The surface this nanobody covers spans a few β-strands, a short loop and a neighbouring helix of a DcrB-related protein from a Polyangiaceae bacterium. The strands display hydrophobic side chains next to a lysine and an arginine, while the helix mixes nonpolar residues with glutamates and a histidine.

Target sequence: MPTYYVNEAAFALPERGFVDRTLHRLESPLPGAEDPLNIEIRRVPMEKGKSLRQLVDAELTAAKEKVNGFTVVKEGEMTMDGAPAIVLRARLRAREEVYYQLQAHVAVGETWISIHVTGPSAQRVACEEAFGHIVESLEWRS

Starting nanobody, numbered sequentially rather than by an antibody scheme: QVQLVESGGGLVQVGGSLRLSCVVSGSKNAFLRMGWYRQAPGKRREMVADIDLFSDTEYAGSVKGRFTISRDNAKKTSYLQMNNVKPEDTGVYYCRLKQLRSYWGQGTQVTVSS

Predicted complex (target, then binder):
């Protein structure tokens, strides 16, 4: 019987092949803005036979179809604690508001880690500051 | 410890070219912004150029069109290509990282002579 762990507890799961789709969500109020600065971190199993680049491209293609006004403005490359990462800057629309977004995608072992920092486009500097703190300080845990 | 090492400074004639390099060591991470500043004797340190990890750049008006900043993320290196140099470009050139903490190099001297 497999044991599942969260930070605070452990419990047994039935042997049914559960897929871990944990989403971490952090929010911080932004002075003068209705919407908070939002950080989302997702864990996605790597697909056999597909590279990180292919998986990210598929996700971006789907986002262009599904998310209003979604546009990749620029892409870049960096390392996150020694692992190659795909980073990008995007825009999107929701509820008549334009949002600024920074994304980092990295493969760690057999897991695709996706980090999204999102905020209203008027608060671009706060988004960049938060993204910088994350990517410059990140350390992978074994 | 994060360390920044500048190189490529020296003597250059007016109208000439020089390429500065800044290598970052002591980190397994890249940095969102890398920049170059300079300081002439008796003057305040001023921004020359910076570049983010998406290759978006910003330049001081006095160097726009003559200087080009670039970066190589795999080598954790920033470059400042200085073309058509003028006497006013003389000074100590410092590499900077600014996000989580502000890191500075020790500086490299550029001297423009006629």
């Amino acid at each position: 019987m497999p044991t599942y762990y969260v930070n605070e507890a452990a419990f047994a799961l039935p042997e049914r092949g559960f897929v871990d789709r944990t989403l971490h969500r952090l929010e911080s109020p932004l002075p003068g803005a209705e919407d908070p600065l939002n950080i989302e971190i997702r864990r996605v199993p790597m697909e056999k036979g597909k590279s990180l680049r292919q998986l990210v491209d598929a996700e971006l293609t789907a986002a262009k179809e599904k998310v209003n006004g979604f546009t990749v403005v620029k892409e870049g490359e960096m390392t996150m604690d020694g692992a190659p990462a795909i980073v990008l800057r995007a825009r999107l629309r929701a509820r008549e508001e334009v949002y600024y977004q920074l994304q980092a995608h990295v493969a760690v072992g057999e897991t695709w880690i996706s980090i999204h920092v999102t905020g209203p486009s008027a608060q671009r500097v706060a988004c960049e500051e938060a993204f910088g703190h994350i990517v410059e300080s990140l350390e992978w845990r074994s | 410890q994060v360390q920044l090492v500048e190189s490529g400074g020296g003597l250059v004639q007016v109208g000439g070219s020089l390429r500065l390099s800044c290598v970052v060591s002591g980190s397994k991470n890249a940095f969102l912004r890398m920049g170059w500043y300079r300081q002439a004797p008796g003057k305040r340190r001023e921004m020359v150029a910076d570049i983010d990890l998406f290759s978006d750049t910003e330049y001081a008006g006095s160097v726009k069109g003559r200087f080009t900043i670039s970066r190589d993320n795999a080598k954790k290196t920033s470059y400042l290509q200085m073309n058509n140099v003028k006497p006013e470009d003389t000074g100590v050139y410092y590499c900077r990282l600014k996000q989580l903490r502000s890191y500075w190099g020790q500086g490299t001297q550029v001297t423009v002579s006629s």

All structures and binding changes here come from computer prediction, not from experiments. Each trial mutates the template, meaning the best design so far, and is compared with it. Initially, the binder's CDR1 loop reaches across the target's strands, loop and helix, CDR2 lies on the strands, and CDR3 meets the helix.

Trial 1 is N29L/D52E/F54L. Binder Asn29 hydrogen-bonds to the target backbone at Asp81, Glu136 and Leu138, Asp52 forms a salt bridge with target Arg89, and Phe54 rests on a strand patch of target Lys74, Glu75, Val87, Leu88, Arg89 and Leu102. The variant ranks lower. It cannot be placed reliably on the target, and no single mutation can be blamed.

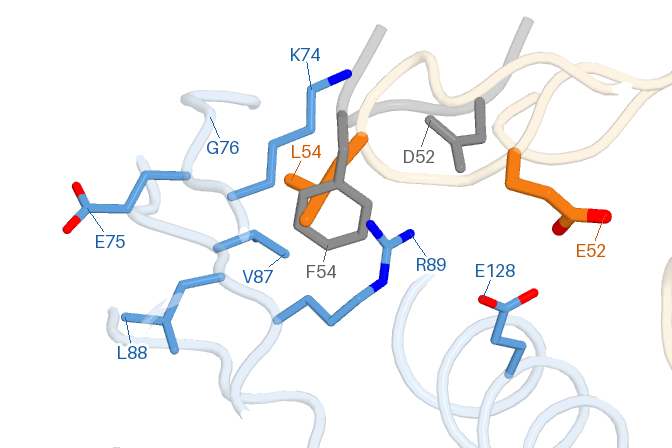
F54L and D52E near target Lys74, Val87 and Arg89, with old side chains gray, new ones orange and target residues blue. Only one of the repeated predictions is pictured each time, with dashes for its possible hydrogen bonds; only those that persist from model to model count as bonds in the text.

Trial 2, A30L/F31Y/F54P, alters the same phenylalanine along with binder Ala30, which touches target Met78 and bonds backbone to backbone with Thr79, and binder Phe31, which leans on target Glu136. The combination is predicted to weaken binding. No dependable pose emerges to show why.

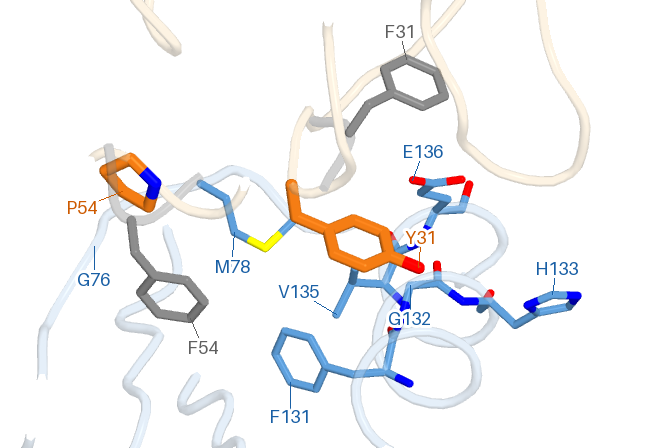
F54P and F31Y laid onto the template's pose, near target Gly76, Met78 and Glu136.

Trial 3 makes L53V/Q99N/L100F. Binder Leu53 contacts target Met78 and Val87, Gln99 contacts target Glu136, and Leu100 lies against target His133 while its backbone bonds to Glu136. The modelled interaction gets stronger, and this variant becomes the template. Val53 keeps target Val87, Asn99 adds target Val135, and Phe100 covers both His133 and Glu136 on the helix. Elsewhere, binder Leu32 settles against target Met78 and Phe131, and Asn29 trades some contacts for a bond to target Val135. A closer fit along the helix may explain the gain, though credit belongs to the set.

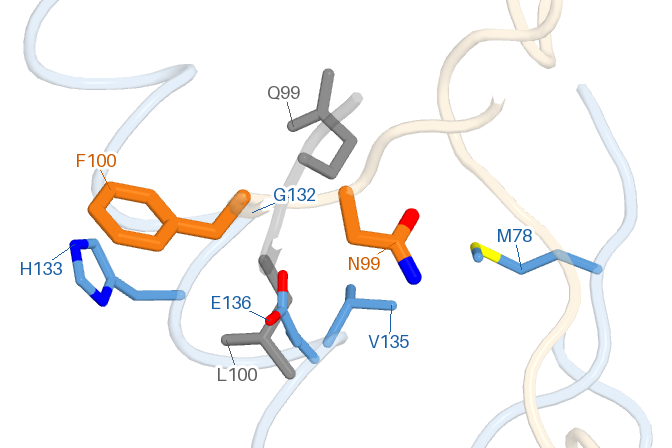
Q99N and L100F beside target His133, Val135 and Glu136, with the old binder laid onto the new pose.

In trial 4, R101P replaces an arginine that touches target Glu136 and hydrogen-bonds to it through the binder backbone. The result is a far poorer predicted binder, with no trustworthy pose. Proline lacks a backbone NH and restricts loop shape, so it probably breaks that bond.

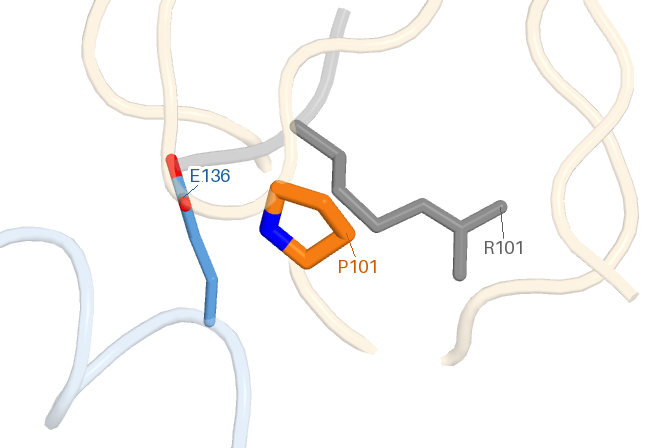
R101P beside target Glu136.

Trial 5 is K28N/F100N/R101S. Binder Lys28 meets the target loop at Asp81 and Gly82, while Phe100 and Arg101 sit on the helix. These mutations are predicted to be harmful. Yet Asn28 preserves the loop contacts, and Asn100 and Ser101 add hydrogen bonds to target His133 and Glu136, respectively. Exposed hydrogen bonds compete with water and may not repay the loss of larger side chains.

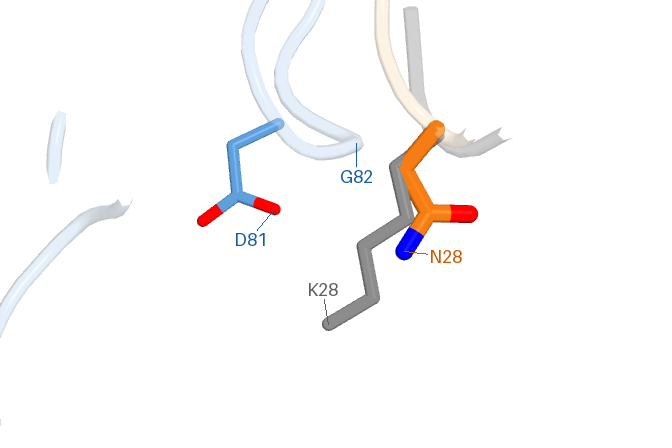
K28N beside target Asp81 and Gly82.

Trial 6, S55G, removes a CDR2 side chain that has no consistent target contact. The ranking is essentially unchanged, so the template stays. Gly55 only grazes target Lys74, suggesting a peripheral position.

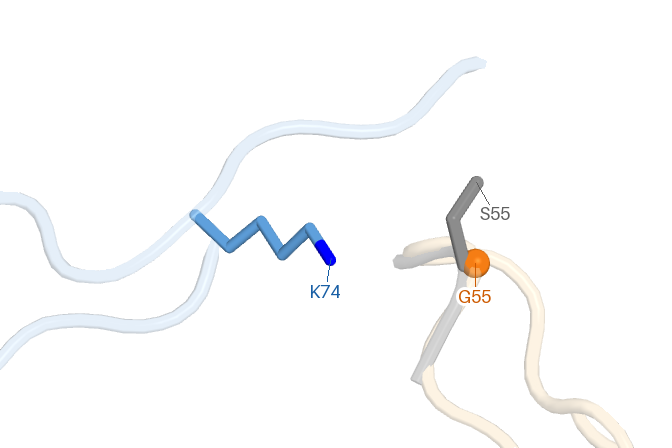
S55G near target Lys74.

Trial 7 combines A30V/F31H/F54T. Binder Ala30 contacts target Met78, Phe31 now just brushes that methionine, and Phe54 occupies the strand patch. The modelled interaction gets much weaker, leaving the binder's placement uncertain. Threonine could cover little of the ring's footprint, although the CDR1 mutations may also contribute.

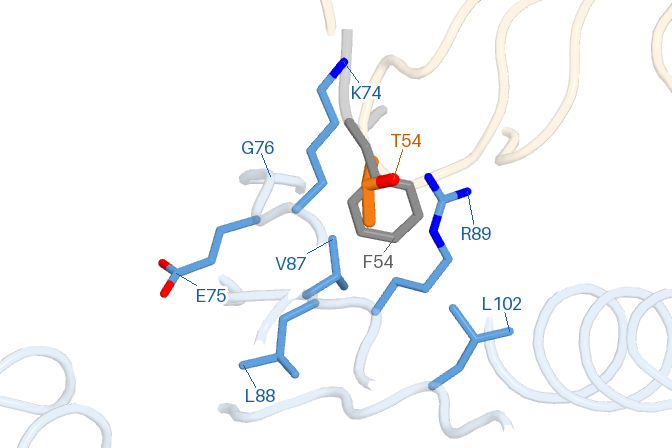
F54T among target Lys74, Val87, Arg89 and Leu102.

In trial 8, K28Y/A30T/N99G changes binder Lys28 at the target loop, Ala30 at target Met78 and Thr79, and Asn99 at target Val135 and Glu136. This design ranks far lower, and its contacts cannot be read with confidence. Crowding by a branched residue at position 30 and a looser CDR3 are both possible causes.

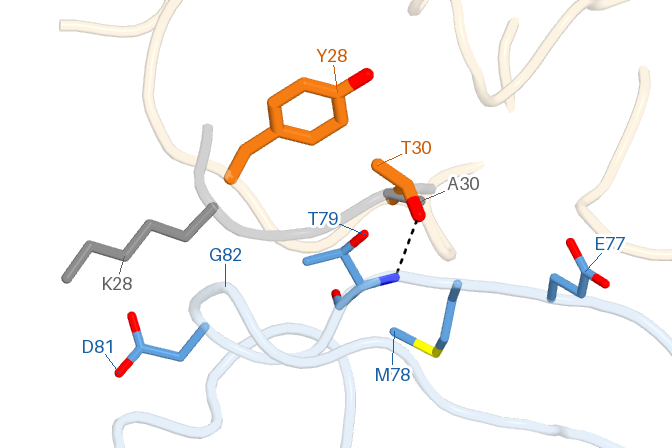
A30T and K28Y near target Met78, Thr79, Asp81 and Gly82.

Trial 9 tests L32S alone, at a leucine nestled against target Met78 and Phe131. It is predicted to weaken binding. Ser32 gives up those contacts and hydrogen-bonds to target Glu136, while binder Asn29 shifts its bonds and Asn99 loses target Val135. Hydrophobic packing seems more valuable here than added polar bonds.

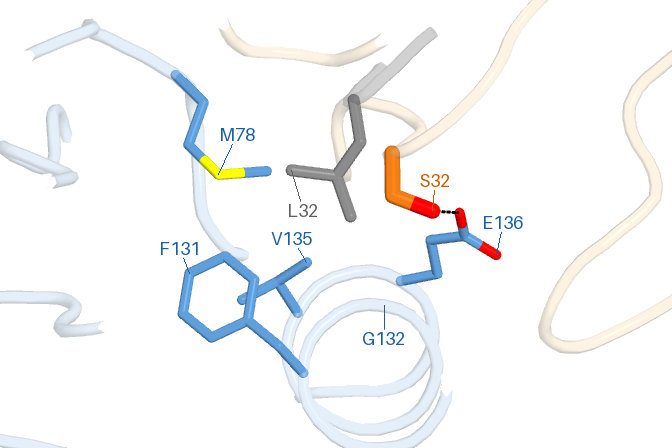
L32S among target Met78, Phe131 and Glu136.

Trial 10, K28Y/V53D/F54Q, changes binder Lys28 at the target loop, Val53 on target Val87, and Phe54 on the strand patch. The set is predicted to be very harmful and yields no reliable pose. Putting charged and polar groups against nonpolar surface probably costs more in lost hydration than it returns, though Tyr28 may share responsibility.

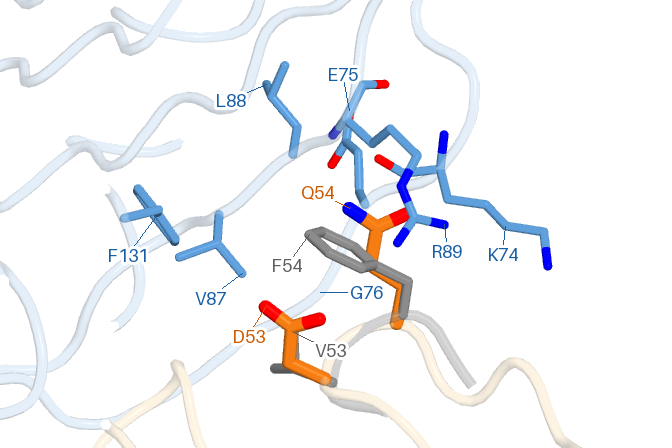
F54Q and V53D laid onto the template's pose, near target Val87, Arg89 and Phe131.

Trial 11 is L32S/F54L/F100M, replacing the binder residues that cover target Met78 and Phe131, the strand patch, and target His133 and Glu136. It gives a much poorer predicted binder, whose position is unresolved. L32S alone does less damage, which suggests that one or both of its companions add to the loss.

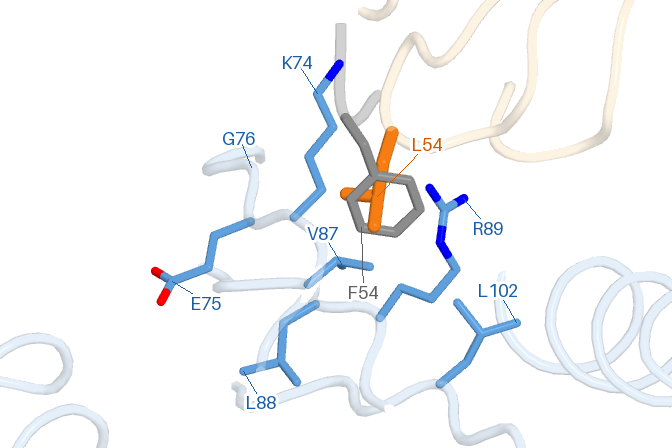
F54L among target Lys74, Val87, Arg89 and Leu102.

Trial 12 isolates the residue on the strand patch with F54I, exchanging an aromatic ring for a branched aliphatic group. The variant ranks far lower, without a dependable pose. Hydrophobicity alone appears insufficient: a flat ring may be needed to lie against target Val87 and the long side chains of Lys74 and Arg89. This fits every earlier replacement of binder Phe54.

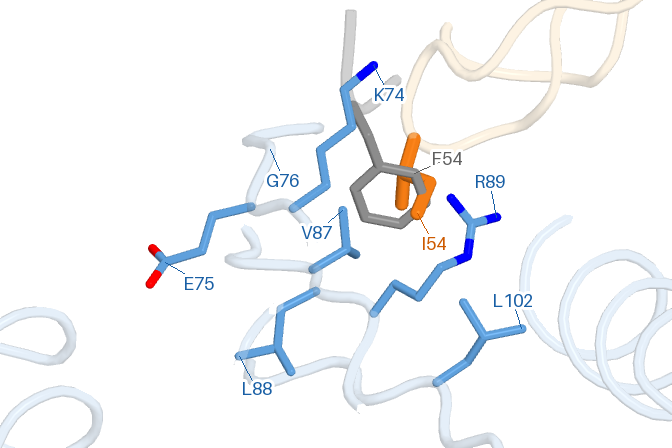
F54I among target Lys74, Val87, Arg89 and Leu102.

Trial 13, A30G, removes the methyl group touching target Met78 from a residue whose backbone pairs with target Thr79. It is predicted to strengthen binding greatly and joins the template. Gly30 keeps the backbone bond and loses the Met78 contact, so the contacts alone do not explain the gain. Glycine may relieve crowding or allow a more comfortable backbone angle, consistent with the lower ranks of combinations carrying leucine, valine or threonine here.

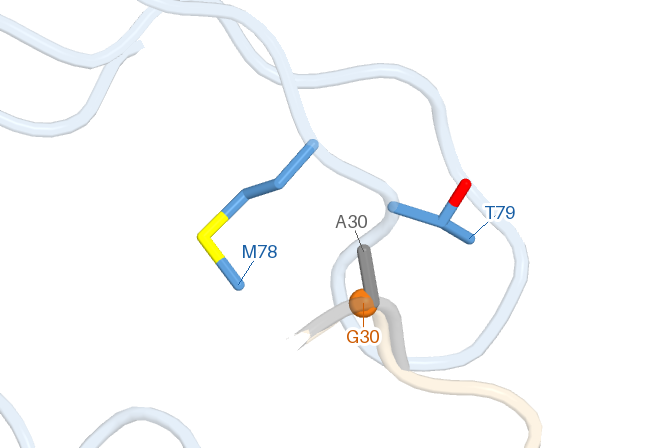
A30G beside target Met78 and Thr79.

In trial 14, R33Y replaces a CDR1 arginine with no lasting hold on the target. The mutation is predicted to be harmless but brings no clear gain and is not kept. Tyr33 only skims target Glu128, probably too lightly to matter.

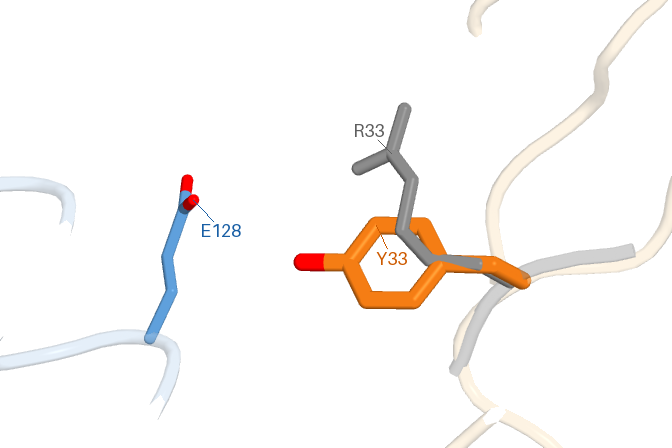
R33Y near target Glu128.

Trial 15 makes S102P at a CDR3 serine that also lacks a regular target partner. The modelled interaction gets weaker. Pro102 has no such partner either, but binder Leu32 loses target Met78, Asn99 loses target Gly132, and the binder's Asn29 rearranges its contacts. Proline may act indirectly by reshaping the loop.

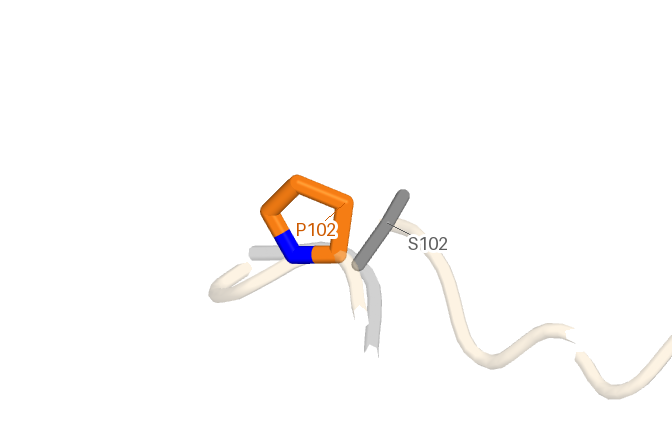
S102P, with no target residue close enough to be drawn.

Trial 16, N29H, changes an asparagine that bonds to the target backbone at Asp81 and Val135. The variant ranks about level with the template, which is retained. His29 keeps both bonds, adds others to the backbone of target Glu136 and Leu138, and makes new packing contacts. These additions bring no clear predicted benefit, and the contacts do not reveal why.

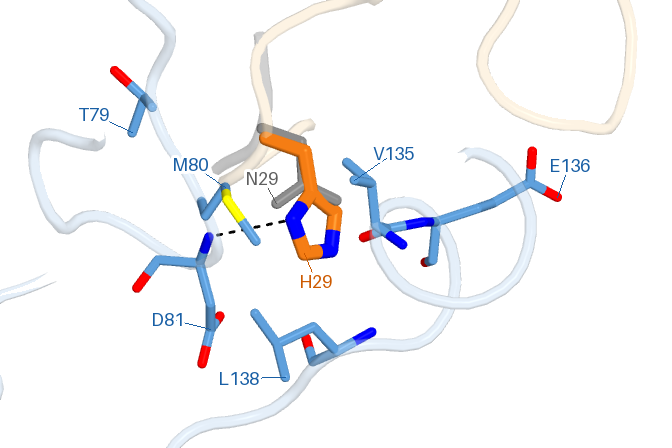
N29H among target Asp81, Val135, Glu136 and Leu138.

The best design overall is A30G/L53V/Q99N/L100F, built in trials 3 and 13. It ranks far higher than the starting nanobody, and its interface is predicted with moderate confidence.

Final sequence: QVQLVESGGGLVQVGGSLRLSCVVSGSKNGFLRMGWYRQAPGKRREMVADIDVFSDTEYAGSVKGRFTISRDNAKKTSYLQMNNVKPEDTGVYYCRLKNFRSYWGQGTQVTVSS

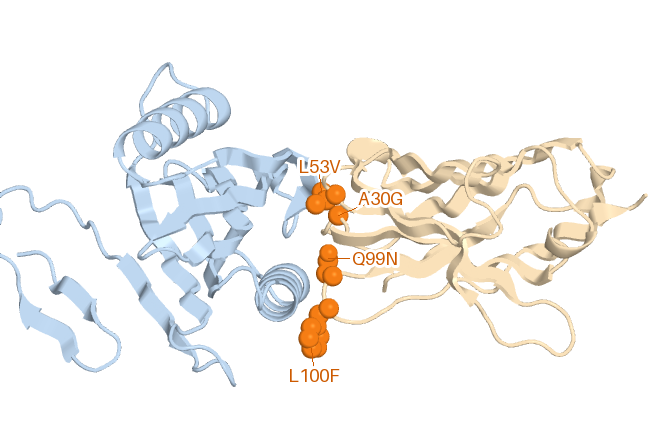
The final complex, with the target pale blue, the binder pale orange and side chains that differ from the start as orange spheres.

On this target's strands, the predictions favor an aromatic ring at binder position 54, where every tested replacement for phenylalanine occurs in a lower-ranked design. Beside it, nonpolar Val53 covers target Met78 and Val87, and the binder's acidic Asp52 and Asp56 pair with target Arg89, with Asp56 also reaching Lys74, though neither acid is tested alone. In CDR1, they favor glycine at position 30 against target Thr79, a hydrophobic Leu32 against target Met78 and Phe131, and asparagine or histidine at position 29 to bond with the target backbone.

On the helix, the predictions favor binder Asn99, a bulky Phe100 over target His133, and Arg101, which forms a salt bridge with target Glu136, with the CDR3 backbone free to hydrogen-bond to that glutamate. The evidence for these side chains comes mostly from combined mutations. The predictions argue against proline at binder positions 101 and 102, added bulk at position 30, and trading nonpolar packing for extra hydrogen bonds.